# Nanobody mutations against a Hymenobacter STAS/SEC14 domain-containing protein

The target is a STAS/SEC14 domain-containing protein from Hymenobacter.

Target sequence: MLLRSLLDTPEITISYDADNQWLYADWKGEHDQESSQRCCMLLLDSLRQWPCHKLLNDNSSISKTTVQISVWGAWWLEEMMRAGLQYVAWIYPRDFAARQATEATLQLIQRPVVMSFDDVATAYFWLQKQPVLAQ

Starting nanobody, numbered sequentially along the chain: QVQLAESGGGLVQPGGSLRLSCSASGGDIIFYSMGWYRQAPGKQRELVASIGTYYRPGTNYADSVKGRFTISRDNVEKRVYLEMNNLKPEDTAVYYCNAKNRSAEYWGQGTQVTVSS

The two are predicted to dock like this:
Amino acid sequence: MLLRSLLDTPEITISYDADNQWLYADWKGEHDQESSQRCCMLLLDSLRQWPCHKLLNDNSSISKTTVQISVWGAWWLEEMMRAGLQYVAWIYPRDFAARQATEATLQLIQRPVVMSFDDVATAYFWLQKQPVLAQ
Amino acid sequence: QVQLAESGGGLVQPGGSLRLSCSASGGDIIFYSMGWYRQAPGKQRELVASIGTYYRPGTNYADSVKGRFTISRDNVEKRVYLEMNNLKPEDTAVYYCNAKNRSAEYWGQGTQVTVSS
Repeated sequence: MLLRSLLDTPEITISYDADNQWLYADWKGEHDQESSQRCCMLLLDSLRQWPCHKLLNDNSSISKTTVQISVWGAWWLEEMMRAGLQYVAWIYPRDFAARQATEATLQLIQRPVVMSFDDVATAYFWLQKQPVLAQ
Repeated sequence: QVQLAESGGGLVQPGGSLRLSCSASGGDIIFYSMGWYRQAPGKQRELVASIGTYYRPGTNYADSVKGRFTISRDNVEKRVYLEMNNLKPEDTAVYYCNAKNRSAEYWGQGTQVTVSS
């Protein structure tokens, strides 16, 4: 097992999982539009530095979020796909209000392939099964 | 269903060392938080050390063992270890392996550690 920490801040931990060849993101604490955009750019930089096709996006440690869908978010997803992203396993926040906000955002995403989960184990094994398309 | 089995307990003199092992079967443990608890006669079961999951592997130790004990895990072999150094008579207890997540918690049957001169 080889898990390489790329970044560890109070807001987010980003790791490269070499065994699975994907990025793991552990979002922590409270997030607003500014902190979310900052963390999203750190994820994009990480993907550009450590190219892979899958992201395990863990929101279970988010305590509060005021983030809403935006034109900026759509741009960010396009940049992630341009950098190679094909699949996201998205773990919901445990906080009820934050979970509802996340669900509303996820319903608007058409690309890349995103599947949502309430637990990391189910997300992890689903993500392992996704076929990576060469291109 | 995860099943846990401890080994490595025994009698040791003060200042000595022991290594406890916990073997898991019946399921994968990579997303369980693993821990060691102990219970001395007449006392309540207490947390000794815990180690987090695959992506959140942080450790936590009781103040009474910090610096002397080290918890570790091997997810390939499905084992959890407790390295106990500089053992003291007050470490005498039955030591239990624990695995838990949001949905379930599992315990081993325990292994006796006795520190006596």

All structures and outcomes here come from computation, and none has been measured in an experiment.

## CDR1 and CDR2 around the target's Tyr124

What does I30V/Y55F do to the starting nanobody? Its Ile30, in CDR1, rests against the target's Tyr124. Its Tyr55, in CDR2, lies among the target's Leu3, Tyr24, Leu56 and Tyr124 and hydrogen-bonds to Asp17 and Trp22. Computed binding goes down sharply, and no reliable complex emerges. Phenylalanine lacks the hydroxyl for those bonds, a plausible cause, although the two mutations cannot be separated.

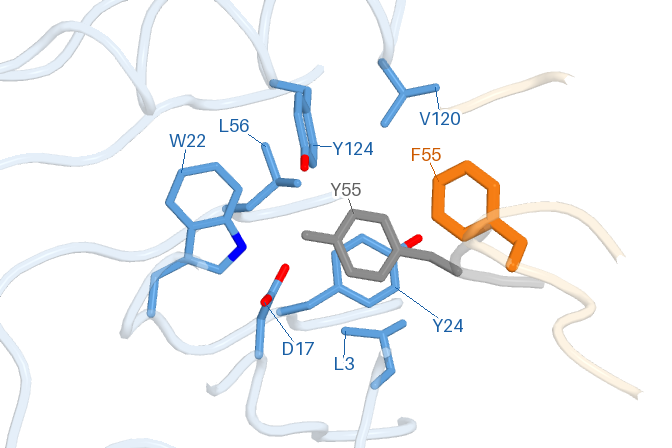
Y55F near the target's Asp17, Trp22 and Tyr24, with the old side chain gray, the new one orange and target residues blue. Each close-up shows one of several predicted models, with close polar atoms joined by dashes; the discussion ignores those that don't recur across predictions.

How about T53W/Y54I, both in CDR2? Thr53 makes no lasting contact, while Tyr54 touches the target's Met1 and Tyr124 and hydrogen-bonds to Asp17. Predicted affinity is about the same, so the starting design stays. Trp53 reaches the target's Tyr24 and Val120, and Ile54 keeps the nonpolar contacts but loses the hydrogen bond. Gains and losses may cancel.

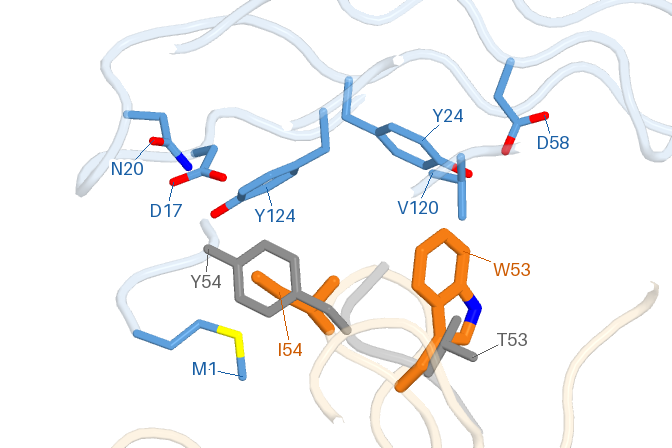
T53W/Y54I with the target's Met1, Asp17, Tyr24, Val120 and Tyr124.

And if the pair is I30R/T53W, replacing the isoleucine beside the target's Tyr124 and the unengaged threonine? This is predicted to improve binding, and the variant becomes the running best. Arg30 both leans on Tyr124 and hydrogen-bonds to it, Trp53 meets the target's Val120, and the binder's Phe31 gains the target's Phe125. Fuller coverage of this helix may explain the gain, but neither mutation can take the credit alone.

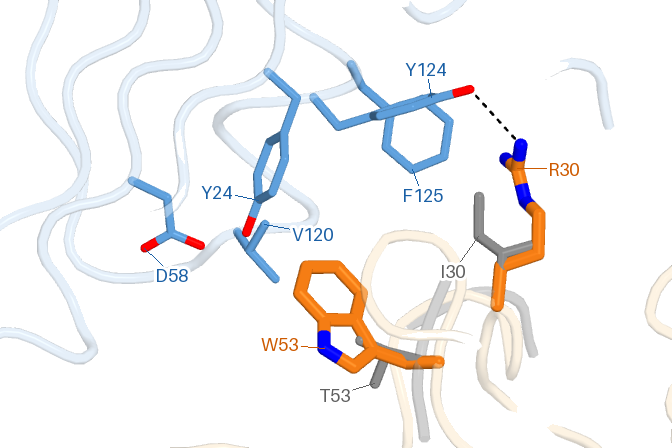
I30R/T53W beside the target's Val120, Tyr124 and Phe125.

## Charged and aromatic positions across the loops

What follows from exchanging two arginines with R56Q/R102Y? Arg56, in CDR2, forms a salt bridge with the target's Asp26 and a hydrogen bond to Ser61. Arg102, in CDR3, touches the target's Ser60 and Arg94 and bonds to the backbone of Tyr92 and Pro93. The variant is expected to be a weaker binder. Gln56 still hydrogen-bonds to Asp26, and Tyr102 lies against Arg94, bonding to it through its own backbone. Removing both positive charges near an acidic patch probably costs more than these contacts return.

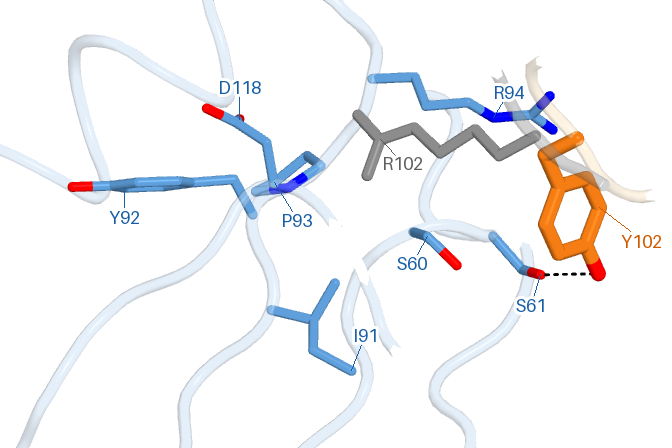
R102Y near the target's Tyr92, Pro93 and Arg94.

What does Y55W do where tyrosine sits among nonpolar side chains and bonds to the target's Asp17 and Trp22? Predicted affinity is far lower, and the nanobody has no dependable placement. Tryptophan is bulkier and holds its hydrogen-bond donor elsewhere, so it probably cannot reproduce tyrosine's fit.

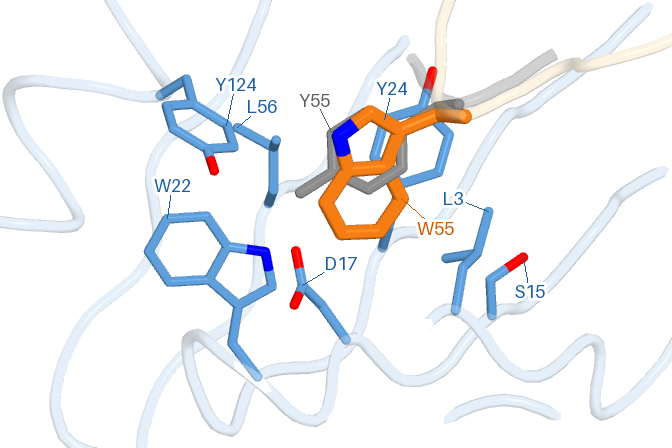
Y55W among the target's Leu3, Asp17, Trp22 and Leu56.

How does R30Y fare, given that Arg30 touches and hydrogen-bonds to the target's Tyr124? It is expected to hurt binding badly. Tyr30 keeps the contact without the bond, and the binder's Tyr54 loses its hydrogen bond to the target's Asp17 and its contact with Tyr124. A rigid ring may unsettle the neighboring loop, though the contacts do not fully explain so large a drop.

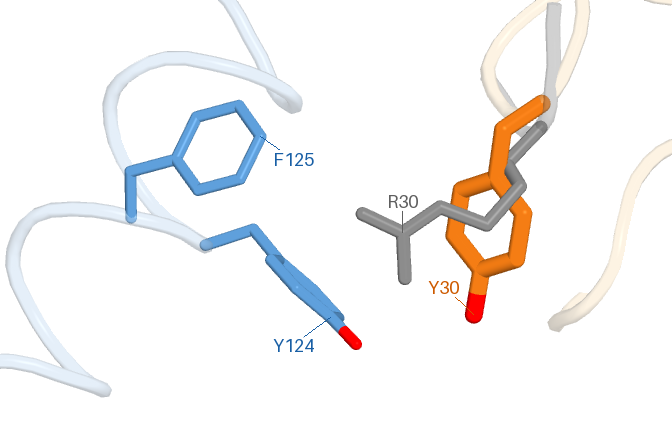
R30Y next to the target's Tyr124 and Phe125.

What about Y55N, which puts a small amide in place of the tyrosine bonded to the target's Asp17 and Trp22? Computed binding goes down steeply, and the complex cannot be modelled with any certainty. Asparagine can form hydrogen bonds, but it is probably too short to reach those partners or fill the space beside the target's Leu3 and Leu56.

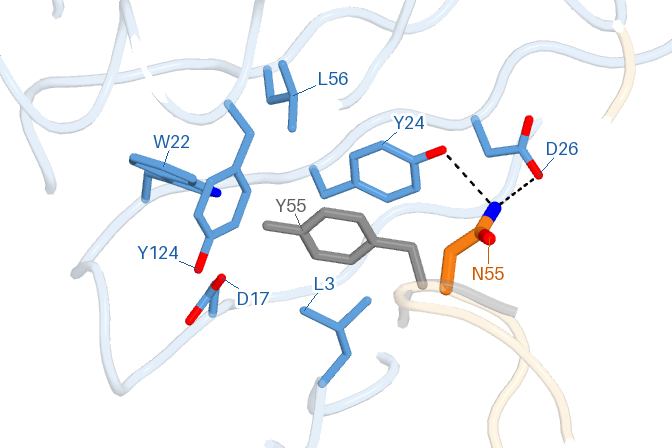
Y55N with the target's Leu3, Asp17, Trp22 and Leu56.

What happens with F31L in CDR1, where phenylalanine covers the target's Val120, Ala121, Tyr124 and Phe125? The mutation is predicted to impair binding. Leu31 loses Val120 while keeping the others, and the binder's Tyr54 again gives up its Asp17 bond and Tyr124 contact. New polar contacts elsewhere do not compensate, which suggests that this helix prefers a broad aromatic face.

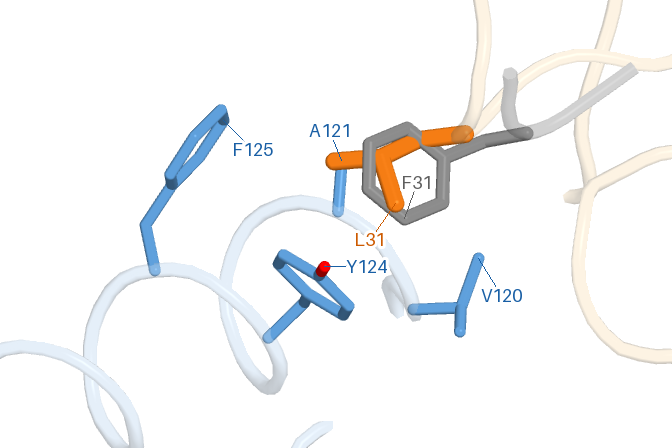
F31L against the target's Val120, Ala121, Tyr124 and Phe125.

## Along CDR2

How does the loop respond to R56P, at the arginine that engages the target's Asp26 and Ser61? Predicted affinity is much lower, with no trustworthy bound arrangement. Besides removing the charge, proline restricts the backbone and lacks an amide hydrogen. It may therefore distort the loop right beside the binder's Tyr55.

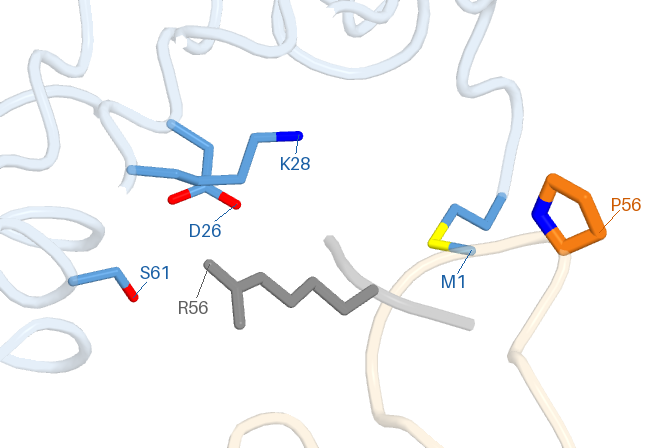
R56P laid onto the earlier design's pose, near the target's Asp26 and Ser61.

And R56S, at the same link to the target's Asp26 and Ser61? Computed binding is essentially unchanged, and the running best stays. Ser56 makes no persistent contact, but the binder's Arg102 leaves the Tyr92 and Pro93 backbone to form salt bridges with the target's Asp26 and Asp58. One arginine apparently covers for the other, an option that R56Q/R102Y removes.

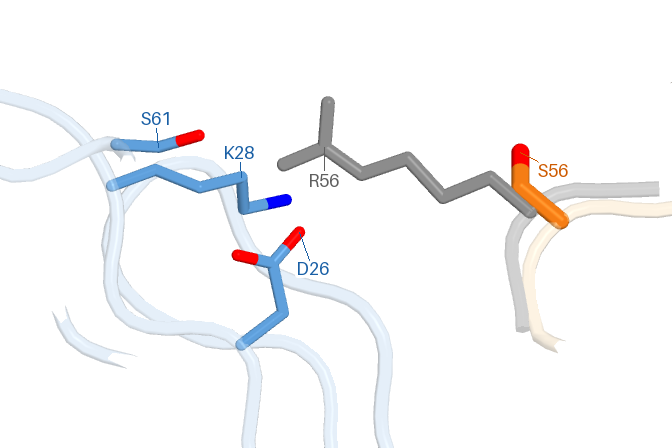
R56S with the target's Asp26, Lys28 and Ser61.

What comes of Y54L/P57S? The binder's Tyr54 touches the target's Met1 and Tyr124 and bonds to Asp17, while Pro57 rests on Leu3. The pair is expected to make little difference and is not kept. Leu54 retains the nonpolar contacts, Ser57 falls out of contact, and the binder's Tyr55 picks up Met1. Neither the lost Asp17 bond nor the proline seems essential, though opposing effects could be hidden.

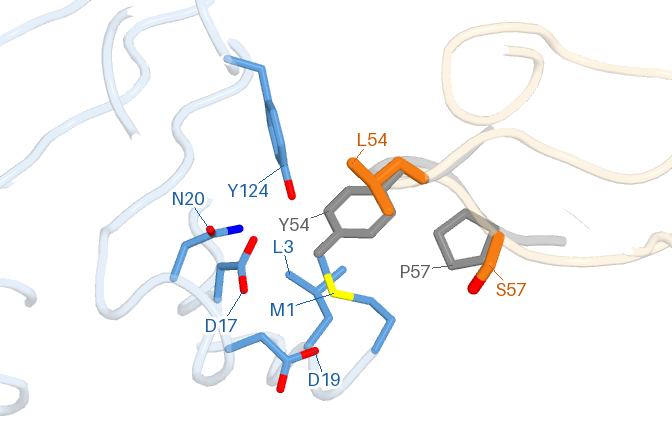
Y54L/P57S near the target's Met1, Leu3, Asp17 and Tyr124.

What of Y55R/P57L, replacing the tyrosine bonded to the target's Asp17 and Trp22 and the proline beside Leu3? The variant is expected to be a far weaker binder, and no convincing complex forms in the model. Arginine might seem a match for Asp17, but its charge would sit in largely nonpolar surroundings. That fits the other substitutions at position 55, although Leu57 may contribute.

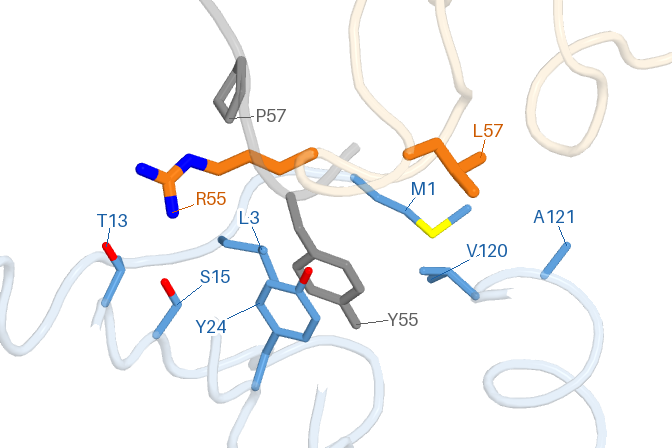
Y55R/P57L with the target's Met1, Leu3, Tyr24 and Val120.

What does Y54I do alone, now that Arg30 and Trp53 are present? The outgoing tyrosine touches the target's Met1 and Tyr124 and bonds to Asp17. Computed binding goes up, making this the running best. Ile54 touches only Tyr124, and the binder's Arg30 loses its hydrogen bond, but Arg102 gains salt bridges with the target's Asp26 and Asp58. The local contacts do not explain the gain. Since T53W/Y54I is neutral in the starting design, the benefit may depend on the surrounding residues.

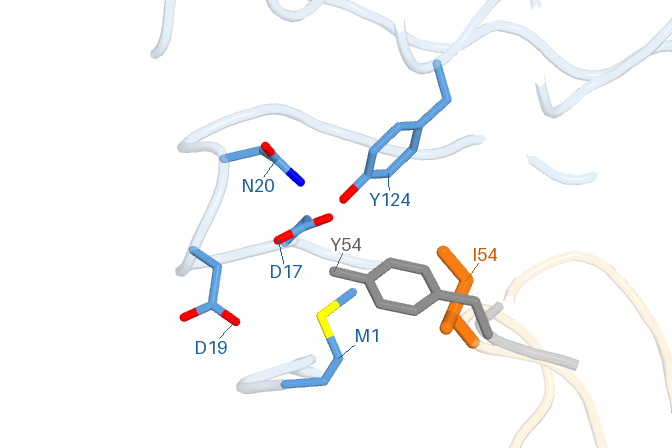
Y54I near the target's Met1, Asp17 and Tyr124.

What about G58D, at a binder glycine with no regular partner on the target? Predicted affinity is higher, and this mutation joins the running best. The new aspartate has no such partner either. The binder's Arg56, however, gains a salt bridge to the target's own Asp58 and hydrogen bonds to Ser60 and Ser61, while Arg102 leaves Asp26. Replacing a flexible glycine may steady the loop and so position Arg56.

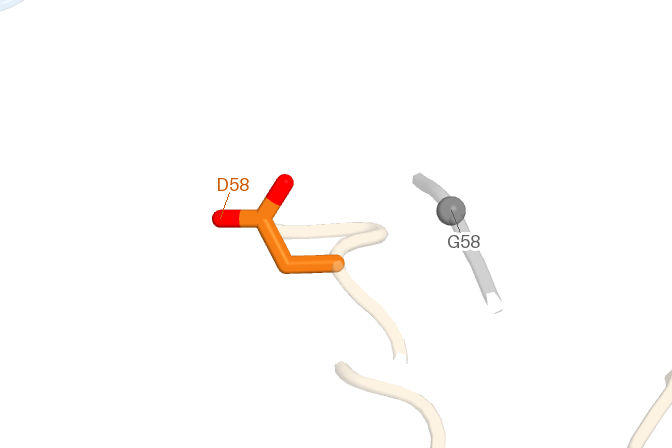
G58D, with no target residue close enough to be drawn.

## The arginine sites of CDR3 and CDR2

How does R102L turn out? The binder's Arg102 now forms a salt bridge with the target's Asp118 and bonds to the backbone of Tyr92, Pro93 and Asp118, although it lies against Arg94 and near the like charge of Arg99. The mutation is expected to hurt binding. Leu102 keeps only contact with Arg94, including a bond from its own backbone. Arginine's polar network seems to outweigh any repulsion.

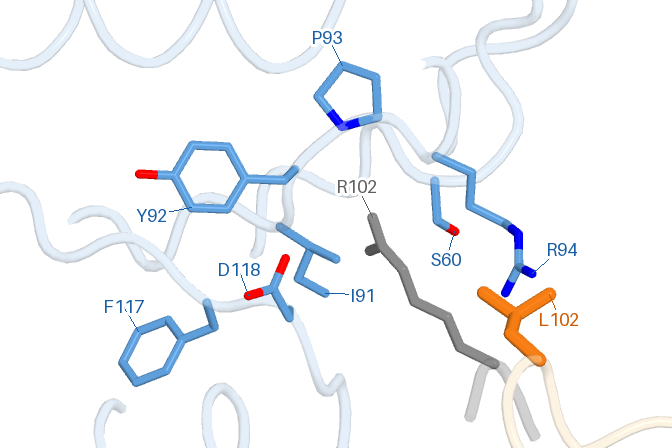
R102L beside the target's Tyr92, Pro93, Arg94 and Asp118.

What changes with R56K, where arginine pairs with the target's Asp26 and Asp58 and bonds to Ser60 and Ser61? Predicted affinity holds about level, so arginine stays. Lys56 keeps the Asp26 salt bridge and the Ser61 bond while losing the others. As serine is also tolerated in an earlier background, the full arginine network appears dispensable.

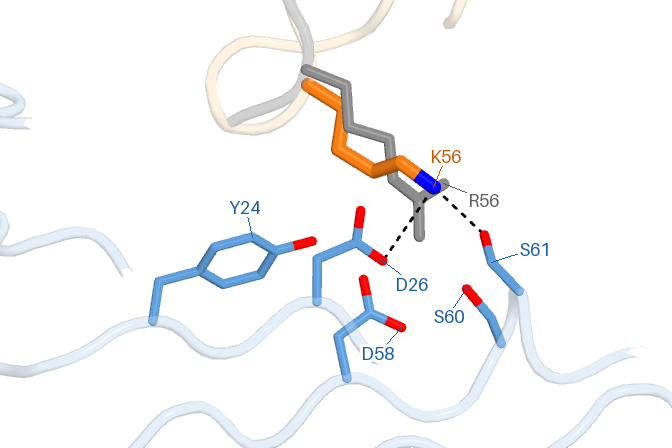
R56K with the target's Asp26, Asp58, Ser60 and Ser61.

And R102W, at the arginine tied to the target's Asp118 and the backbone of Tyr92 and Pro93? It is predicted to impair binding. Trp102 lies against Arg94 and Asp118 and bonds to the Asp118 backbone, but the salt bridge and the other backbone bonds disappear. The binder's Arg56 also loses the target's Asp58 and Ser60. Bulk seems a poor substitute for arginine's charge and hydrogen-bond donors.

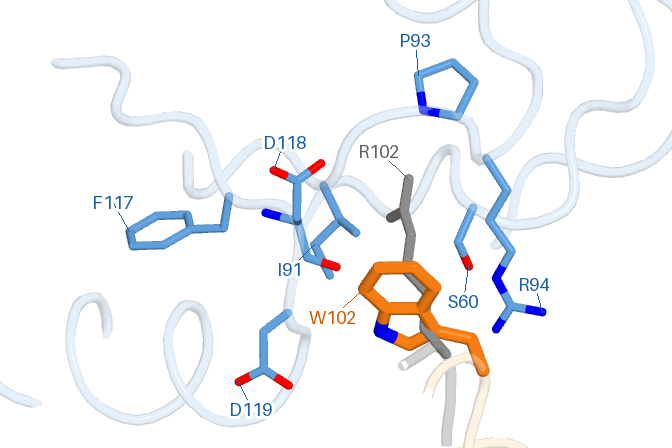
R102W near the target's Pro93, Arg94 and Asp118.

## What the target wants

The best design overall carries I30R/T53W/Y54I/G58D and is expected to be a much stronger binder than the starting nanobody.

Final sequence: QVQLAESGGGLVQPGGSLRLSCSASGGDIRFYSMGWYRQAPGKQRELVASIGWIYRPDTNYADSVKGRFTISRDNVEKRVYLEMNNLKPEDTAVYYCNAKNRSAEYWGQGTQVTVSS

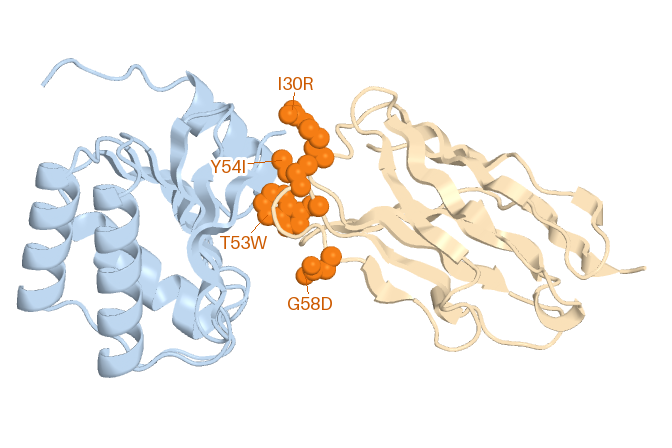
The final complex, with the target pale blue, the binder pale orange and side chains that differ from the start as orange spheres.

The predictions favor tyrosine at binder position 55 above all, with its ring among the target's Leu3, Tyr24, Leu56 and Tyr124 and its hydroxyl available to Asp17 and Trp22. Every variant that replaces it loses a credible complex. They also favor an aromatic cover for the target helix from Val120 to Phe125, supplied by Phe31 and supported by Trp53, which is carried forward together with Arg30.

On the polar side, the predictions favor arginine at binder position 102, where it can reach the target's Asp118 and nearby backbone, or shift to Asp26 and Asp58. Position 56 serves those last two aspartates with arginine, but accepts lysine, or serine when Arg102 can step in. Isoleucine at binder position 54 and aspartate at 58 are favored in this background, probably through indirect effects.

The changes to avoid, by these predictions, are any replacement of Tyr55, proline at 56, tyrosine at 30, leucine at 31, uncharged hydrophobic residues at 102, and the loss of Arg56 and Arg102 together.